Editing a nanobody against a TonB-dependent receptor domain

The target was a TonB-dependent receptor domain-containing protein from Enterobacteriaceae, and the sequence used may be just one domain of it. The site lay mostly across its beta strands and took in several loops. The binder was a 116-residue nanobody, with both chains numbered sequentially rather than by an antibody scheme. All structures and outcomes here were computed, not measured, and may not match real binding.

Target sequence: MATEMELGWKWHSVNDNHMAEITLYQIDSKDVQGYVGVIGYQALSNMGDSRSRGIEYLWKSKLTPNHSISLGGMFNQSEFTSGEHKNKRPAYTPSYSSLISWEGLYGKEQKWSSRIAVRFNGPFYFNEQNNLEQGHYTVVDASISWHPTKQYELSIYAKNIGDALYRTYAFGNKAQLGNPREIGVQGSINF

Starting nanobody: EVQLVESGGGQVETGGSLRLSCQASGSILFIQFMAWFRQRPGKEREFVATIDIFDGATTYGSSVKGRFTISRDNAKSTVYLQMNSLKPEDTAVYYCYAKTHRGHSWGQGTQVTVSS

Computed backbone of the complex, before any changes:
């Protein structure tokens, strides 16, 4: 059971080329369920009560007819308010996260496009004891796409261009890593 | 808030296949990862599979590894669970789960029944 309070603001420019949203929130939750155990055998366990509060934001702009940016993210303060882990931060809960992306259209009839996305992830803990931590990291993705018709798309992409090394899961001395740099080609057909 | 709606459950014979879907809506920009859990009759809810929404990294429970595949379609805000080589012990209610900075979200569950 959770009790939530929110206060939000939305804005659009007169020409609709720009928009922004900001949300302040506080959520008080009872009997929070959390993961316990090793990779492949995780089970849910009751962790006690918690409070989550922070700021969420979204900004989107069409800077020119051919170039757009978006920014979304959050800052978060979360802690258990009762139970064995009182005053500890819930596992897998970054203190901040942001995604910034840029999209461009190019060429005759705008049949070429590009996208760059940057994801900033703040530190988080892998357990409720708060004794195993992933530090902040940054991942950059990019792609170039060709749209010969509205039905067909061919893309060249690079994921995790900087080959950032980070853990997505850890328990004891075992860990799972985020995907390394990947470069590839993808085609799709839209009916 | 994030709302999760599962679909694709039903009845299938041993050795058969099913594909579950979970569509997310609401404040989906903040989902860190999504997962499937299941609750077998008389048992506690247990982990099945998870997928990181940004990089697609996956993890599986040992009883389903090699038989189940979790995948995503970020354009549709949907996560799938392809269940192959189904066994009677896979009979359970399957729940979709999403983790955000605000907390957890659960779907309503979808029943999967594997007959002998």
């Amino acid at each position: 059971m959770a009790t939530e309070m929110e206060l939000g603001w939305k804005w659009h420019s007169v020409n609709d080329n720009h928009m922004a949203e900001i949300t302040l929130y506080q959520i008080d939750s009872k009997d929070v369920q959390g993961y316990v155990g090793v990779i492949g055998y995780q089970a849910l366990s009751n962790m006690g009560d918690s409070r989550s509060r922070g700021i969420e934001y979204l900004w989107k702009s069409k800077l020119t007819p051919n170039h757009s940016i978006s920014l979304g993210g959050m800052f978060n303060q979360s802690e258990f308010t009762s139970g064995e882990h009182k005053n500890k931060r819930p596992a897998y809960t970054p203190s901040y996260s942001s995604l910034i992306s840029w999209e461009g259209l190019y060429g005759k009839e705008q049949k070429w496009s590009s996208r760059i996305a940057v994801r900033f992830n703040g530190p988080f803990y892998f357990n409720e004891q708060n004794n195993l931590e992933q530090g902040h990291y940054t991942v950059v993705d990019a792609s170039i796409s060709w749209h010969p018709t509205k039905q067909y798309e061919l893309s060249i992409y690079a994921k995790n261009i900087g080959d950032a090394l980070y853990r997505t899961y850890a328990f004891g001395n075992k860990a799972q890593l985020g995907n390394p740099r990947e470069i590839g080609v993808q085609g799709s057909i839209n009916f | 808030e994030v709302q999760l709606v599962e679909s694709g459950g039903g009845q299938v014979e041993t050795g058969g296949s099913l594909r579950l879907s979970c569509q997310a809506s609401g404040s989906i920009l903040f989902i860190q990862f999504m997962a499937w859990f299941r609750q077998r009759p008389g048992k506690e809810r247990e982990f099945v599979a998870t997928i990181d929404i940004f990089d697609g990294a996956t993890t599986y429970g040992s009883s389903v590894k090699g038989r189940f595949t979790i995948s995503r379609d970020n354009a549709k805000s949907t996560v799938y669970l392809q269940m192959n080589s189904l066994k009677p012990e896979d009979t359970a209610v399957y729940y979709c789960y999403a983790k955000t900075h605000r907390g957890h979200s659960w779907g309503q569950g979808t029943q999967v029944t594997v007959s002998s």

Each variant was compared with the parent sequence, the best design up to that point. Edited residues always belong to the binder.

The first variant, Phe30→Leu/Phe33→Trp, changed two CDR1 aromatics. Phe30 had rested against target Glu56, Gly73 and Met74, and Phe33 against target Tyr35. The change was predicted to hurt binding badly, and no reliable pose emerged. Glycine leaves room for a flat ring that leucine may fill poorly, though the bulkier tryptophan could equally have been responsible.

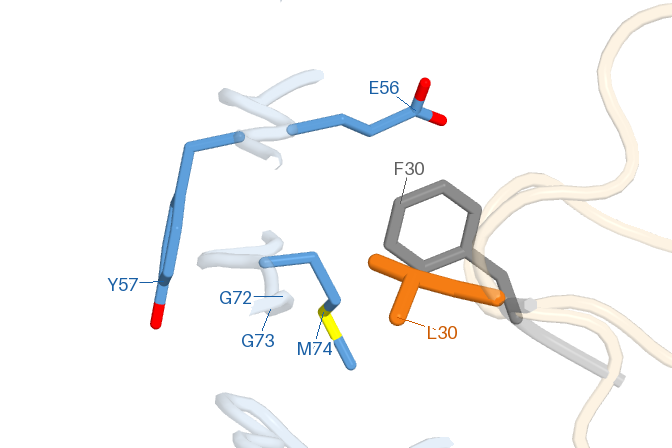
Phe30→Leu near target Glu56, Gly73 and Met74, with the old side chain gray, the new one orange and the target's residues blue. Only one of the repeated predictions is pictured each time, with dashes for its possible hydrogen bonds; the discussion ignores those that don't recur across predictions.

In Gln32→Gly/Phe54→Gln, the CDR1 glutamine had touched target Pro94, and the CDR2 phenylalanine had leaned on target Arg119. As modeled, the pair appeared to leave binding about the same. Gly32 made no lasting contact, while Gln54 stayed against Arg119 and added a hydrogen bond to it. A loss and a gain may have canceled, and neither edit was kept.

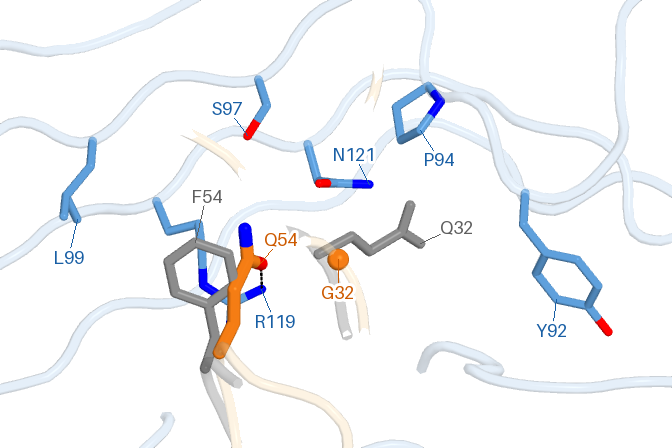
Gln32→Gly and Phe54→Gln, with target Tyr92, Pro94 and Arg119.

Leu29→Arg/Phe54→Gln paired the same glutamine with an edit to CDR1 Leu29, which had only grazed target Leu58. This made for a better predicted binder and became the parent sequence. Arg29 lay against Leu58 and hydrogen-bonded to the backbone of target Tyr57, while Gln54 packed against Arg119. Arginine's reach and hydrogen-bond donors plausibly suit an exposed backbone, although neither edit was tested alone.

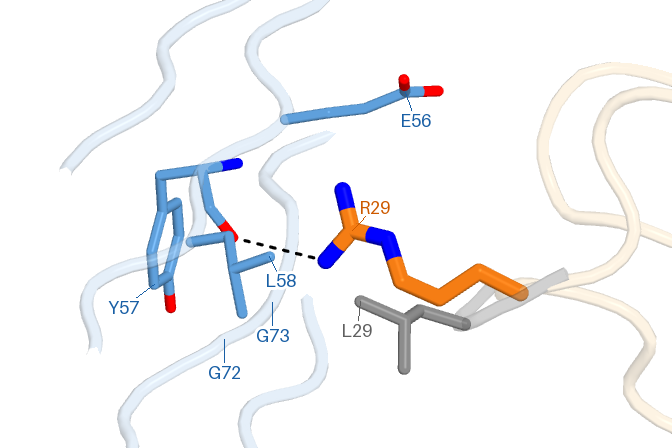
Leu29→Arg beside target Tyr57 and Leu58.

Next came Ala57→Ile/His101→Pro. Ala57 in CDR2 had touched target Gln176. His101 in CDR3 had hydrogen-bonded to target Tyr25 and Glu56, packed against those residues and Met74 and Asn76, and made backbone hydrogen bonds with Ser52 and Asn76. The pair probably improved binding, according to the prediction, and both edits joined the parent sequence.

Pro101 gave up Tyr25 and Glu56 but kept the other contacts and added a backbone bond to target Ser78. Ile57 stayed on Gln176. Elsewhere, binder Asp55 settled against target Tyr166 and binder His104 bonded to the target's Gln33 backbone, while binder Lys99 lost a bond to the target's Tyr92 backbone. Proline may have stiffened the loop in a useful shape, and isoleucine offered more packing surface, but their contributions could not be separated.

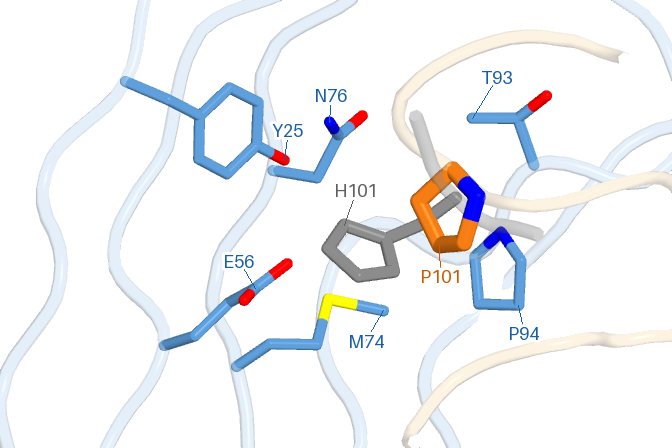
His101→Pro among target Tyr25, Glu56, Met74 and Asn76.

Asp55→Ser/Ile57→Val shortened two CDR2 side chains. Asp55 had packed against target Tyr166 and Asn179, hydrogen-bonding to the tyrosine and making a backbone bond with the asparagine, and Ile57 had rested on target Gln176. The change was expected to hurt binding. Ser55 kept only the backbone bond, while Val57 touched both Gln176 and Gly178. Binder Gln54 and His104 also lost hydrogen bonds, including one Gln54 had by then formed with target Arg119. Since valine stayed in contact, losing Tyr166 seemed the likelier cause.

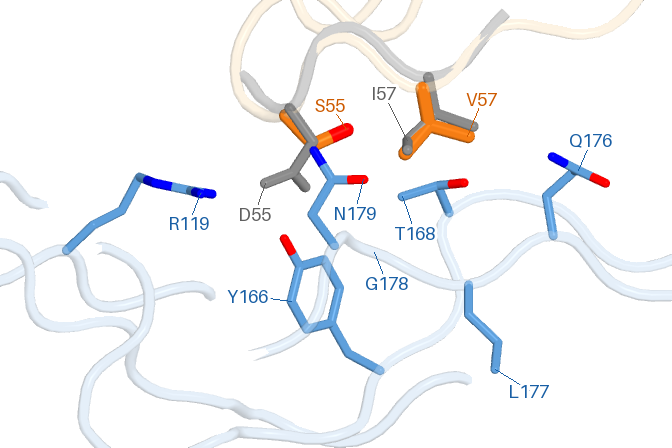
Asp55→Ser and Ile57→Val, with target Tyr166, Gln176, Gly178 and Asn179.

Arg29→Leu/Asp55→His replaced the residue bonded to the target's Tyr57 backbone and the one spanning target Tyr166 and Asn179. In the model, it appeared to impair binding severely. Leu29 found no stable partner. His55 still hydrogen-bonded to Tyr166 and touched Thr168, but let go of Asn179, and binder Pro101 lost its bond to target Ser78. A bond to Tyr166 was apparently not enough to offset the other losses.

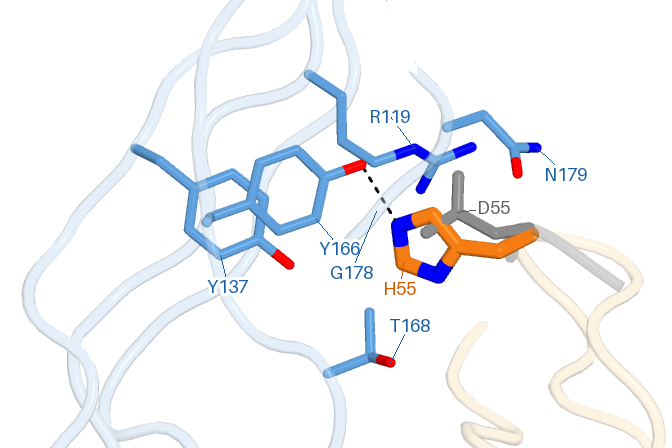
Asp55→His near target Tyr166, Thr168 and Asn179.

Pro101→His/Arg102→Asp altered CDR3. Pro101 had backbone bonds with target Ser52, Asn76 and Ser78. Arg102 had formed salt bridges with target Glu4, Glu6 and Glu56 while lying against Tyr25 and Ile27. This made for a far worse predicted binder, with no dependable pose. Histidine had been accommodated in the starting design, so suspicion fell on the aspartate, which the glutamates would be expected to repel.

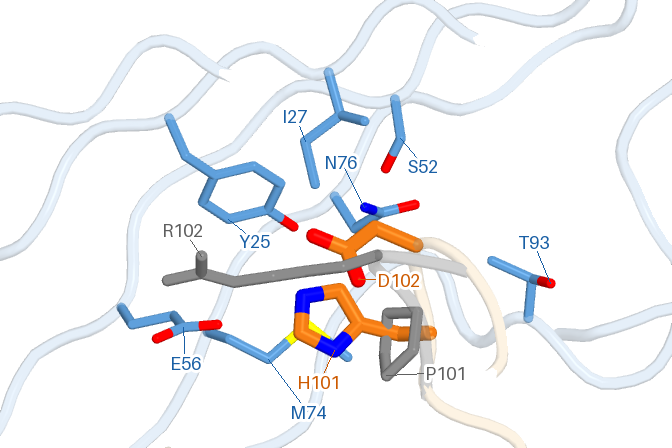
Pro101→His and Arg102→Asp laid onto the parent sequence's pose, with target Tyr25, Ile27, Glu56 and Asn76.

In Asp52→Arg/Arg102→Leu, CDR2 Asp52 had only brushed target Thr168, whereas Arg102 had engaged the glutamate cluster. The prediction was that the pair probably impaired binding greatly, and it gave no trustworthy pose. Leucine could supply nonpolar packing but no charge for the glutamates. The large new arginine at 52 may also have interfered.

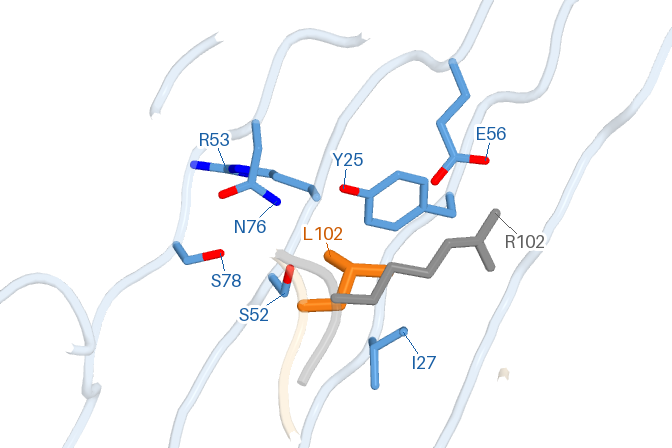
Arg102→Leu laid onto the parent sequence's pose, near target Tyr25, Ile27 and Glu56.

Phe30→Met/Asp55→Val exchanged the ring on target Glu56, Gly73 and Met74 and the aspartate on target Tyr166 and Asn179. The change was computed to hurt binding a great deal. Met30 kept Gly73 and Met74 but lost Glu56, and Val55 hardly reached either former partner. Binder Arg29, Pro101 and His104 lost hydrogen bonds too. Valine's side chain cannot hydrogen-bond, and flexible methionine may have been a looser fit than the ring.

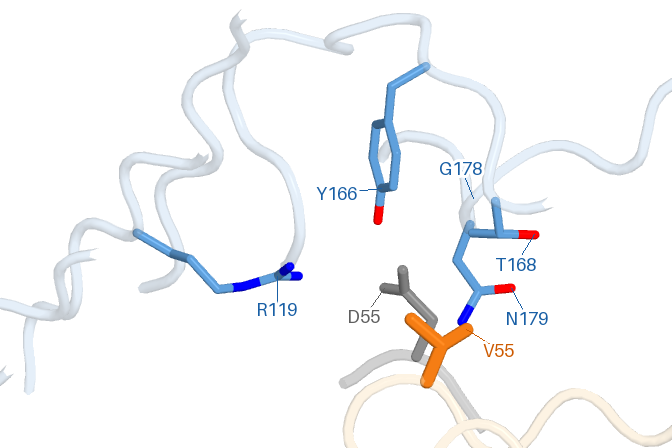
Asp55→Val beside target Tyr166 and Asn179.

With Gln32→Asn/Ile57→Ser, the residues resting on target Pro94 and Gln176 both became smaller. The modeled variant appeared to weaken binding sharply. Asn32 only skimmed target Tyr92 and Pro94, and Ser57 left Gln176 for faint contact with Thr168 and Asn179. Binder Arg29 lost its hydrogen bond, and binder Asp55 its packing on target Tyr166. Glycine at 32 had been tolerated in an earlier pair, which hinted that a polar serine at 57 was the greater problem.

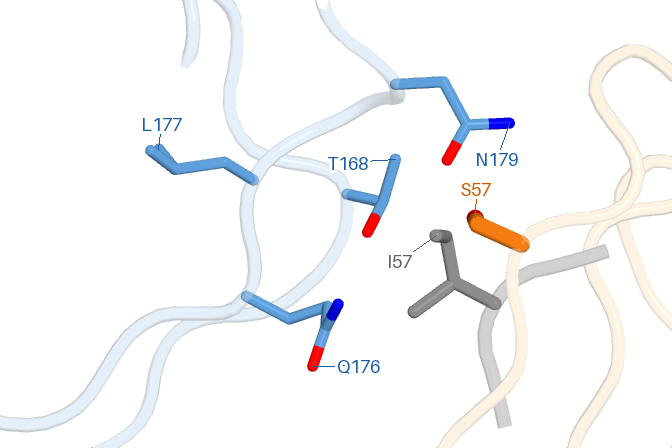
Ile57→Ser near target Thr168, Gln176 and Asn179.

Asp55→Ser/Arg102→Val changed the partner of target Tyr166 and Asn179 together with the partner of the target's glutamates. It made for a much poorer binder in the prediction, which could not place it with confidence. Ser55 had still allowed a pose when paired with Val57, so the missing positive charge at 102 was the more plausible reason.

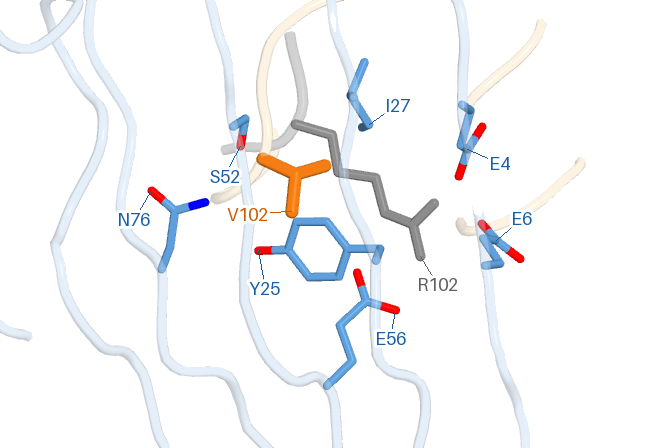
Arg102→Val, with target Glu4, Glu6, Tyr25, Ile27 and Glu56.

Arg29→Ser/Pro101→Ser put serines in place of the arginine bonded to target Tyr57 and the proline beside target Met74 and Asn76. By the model's account, this probably impaired binding. Ser29 had no consistent contact. Ser101 kept Met74 and the backbone bond to Asn76, but lost those to target Ser52 and Ser78, although binder Arg102 picked up Ser52. Serine was likely too short at 29 and may have left CDR3 more flexible at 101.

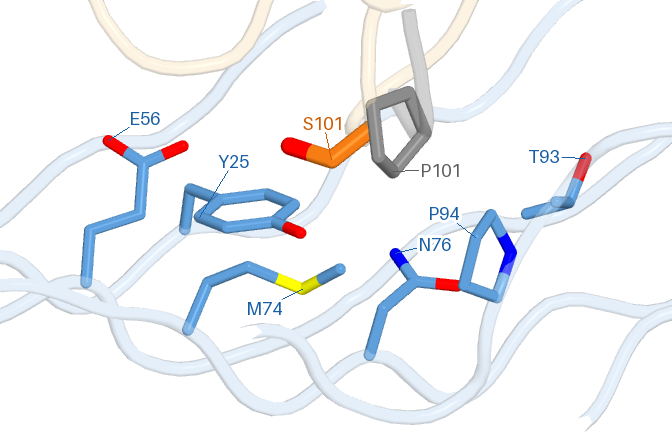
Pro101→Ser near target Met74 and Asn76.

Ile57→Pro/Thr58→Ile changed CDR2 neighbors that both met target Gln176, Ile57 by packing and Thr58 through a backbone hydrogen bond. The change was predicted to hurt binding. Both interactions survived with the new residues, so the contacts did not explain the result.

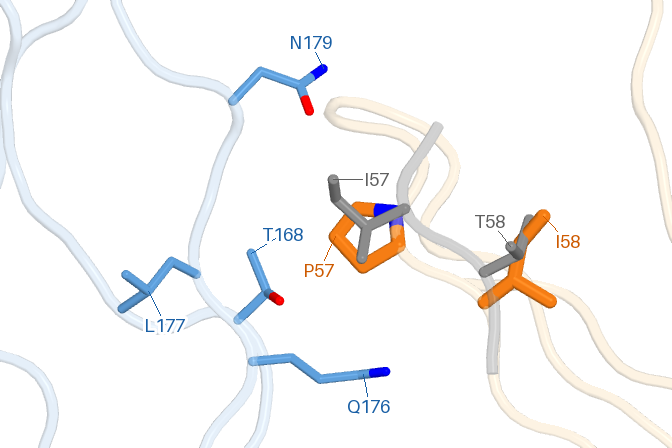
Ile57→Pro and Thr58→Ile beside target Gln176.

Arg29→His/Asp55→Thr revisited the residues that had bonded to target Tyr57 and to target Tyr166 and Asn179. As modeled, it appeared to impair binding. His29 held no regular contact, and Thr55 retained only the backbone bond with Asn179. Binder Gln32 and Lys99 gained bonds to the target's Tyr92 backbone, but binder Thr59 and Pro101 lost theirs to target Gln176 and Ser78. Both replacements were polar, so length and geometry seemed to matter beyond polarity.

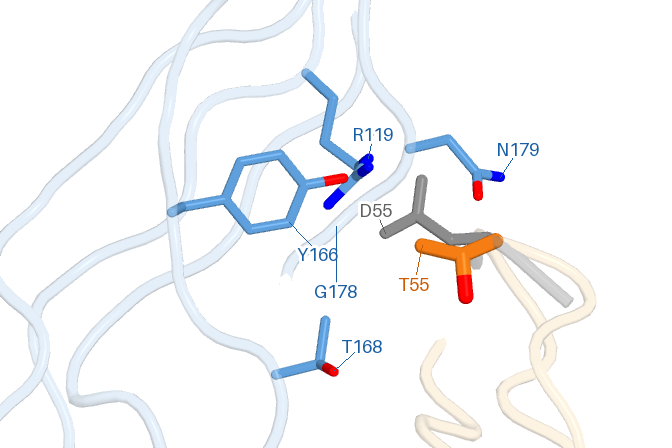
Asp55→Thr near target Tyr166 and Asn179.

Asp52→Ser/Asp55→Val removed two CDR2 carboxylates, one barely reaching target Thr168 and the other bonded to target Tyr166. This made for a worse predicted binder. Ser52 formed no steady contact, Val55 merely grazed its neighbors, and binder Gln54 came away from target Arg119. Because Asp52 had contributed little contact, the edit at 55 was the stronger suspect.

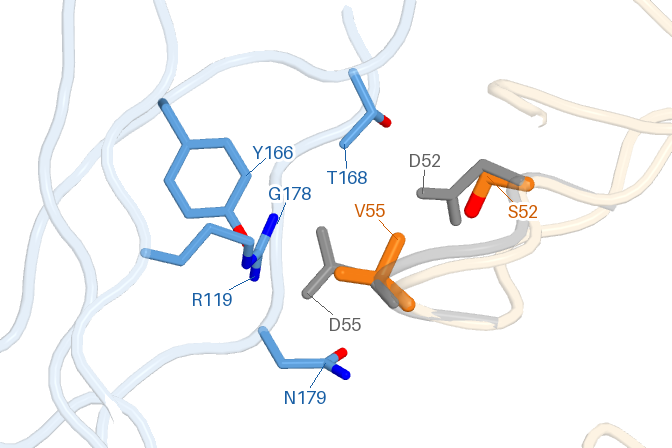
Asp52→Ser and Asp55→Val, with target Arg119, Tyr166, Thr168 and Asn179.

In Lys99→Phe/Pro101→Thr, CDR3 Lys99 had hydrogen-bonded to target Thr93, and Pro101 had sat against target Met74 and Asn76. The computation suggested that the pair probably impaired binding severely, and it produced no convincing pose. Histidine and serine at 101 had each permitted one, so a bulky ring unable to replace the lysine's hydrogen bond may have been the larger disturbance.

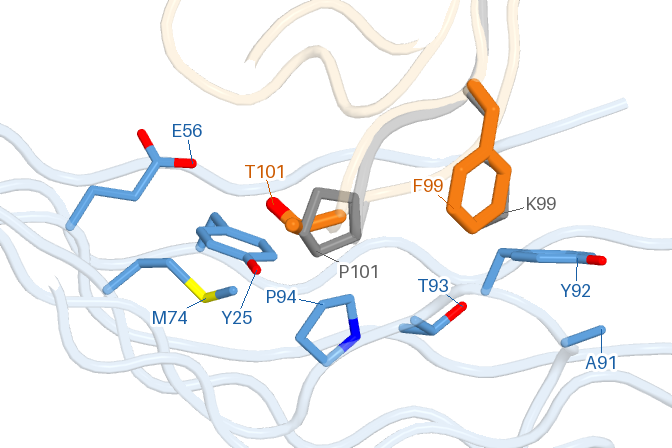
Lys99→Phe and Pro101→Thr laid onto the parent sequence's pose, with target Met74, Tyr92 and Thr93.

The best design overall carried Leu29→Arg/Phe54→Gln/Ala57→Ile/His101→Pro. It was predicted to bind far better than the starting nanobody, with moderate confidence in the interface.

Final nanobody: EVQLVESGGGQVETGGSLRLSCQASGSIRFIQFMAWFRQRPGKEREFVATIDIQDGITTYGSSVKGRFTISRDNAKSTVYLQMNSLKPEDTAVYYCYAKTPRGHSWGQGTQVTVSS

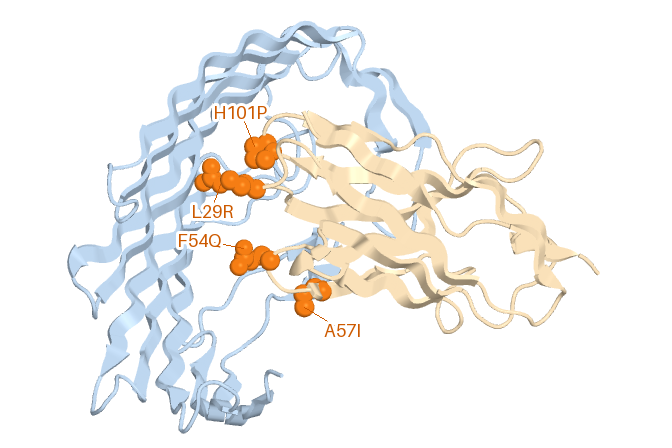
The final complex, with the target pale blue, the binder pale orange and the side chains that differ from the start as orange spheres.

Since edits came in pairs, preferences at single positions remained inferences. In CDR3, the predictions favored a long, positive arginine at 102 facing target Glu4, Glu6 and Glu56. They also favored proline at 101, where the backbone met target Ser52, Asn76 and Ser78, and lysine at 99 for target Thr93.

In CDR2, they favored aspartate at 55, the only residue tried that both bonded to target Tyr166 and held Asn179. Around it, the preferred design had a hydrogen-bonding glutamine at 54 for target Arg119, and a nonpolar isoleucine at 57 with threonines at 58 and 59 for target Gln176. In CDR1, the predictions favored arginine at 29, long enough to reach the target's Tyr57 backbone, and a flat phenylalanine at 30 over target Gly73 and Met74.

Above all, the predictions argued against an acidic or nonpolar residue at 102, since every such variant lost a reliable pose. They also discouraged replacing Asp55, shortening Arg29, putting a small polar residue at 57 or bringing a bulky ring into 99.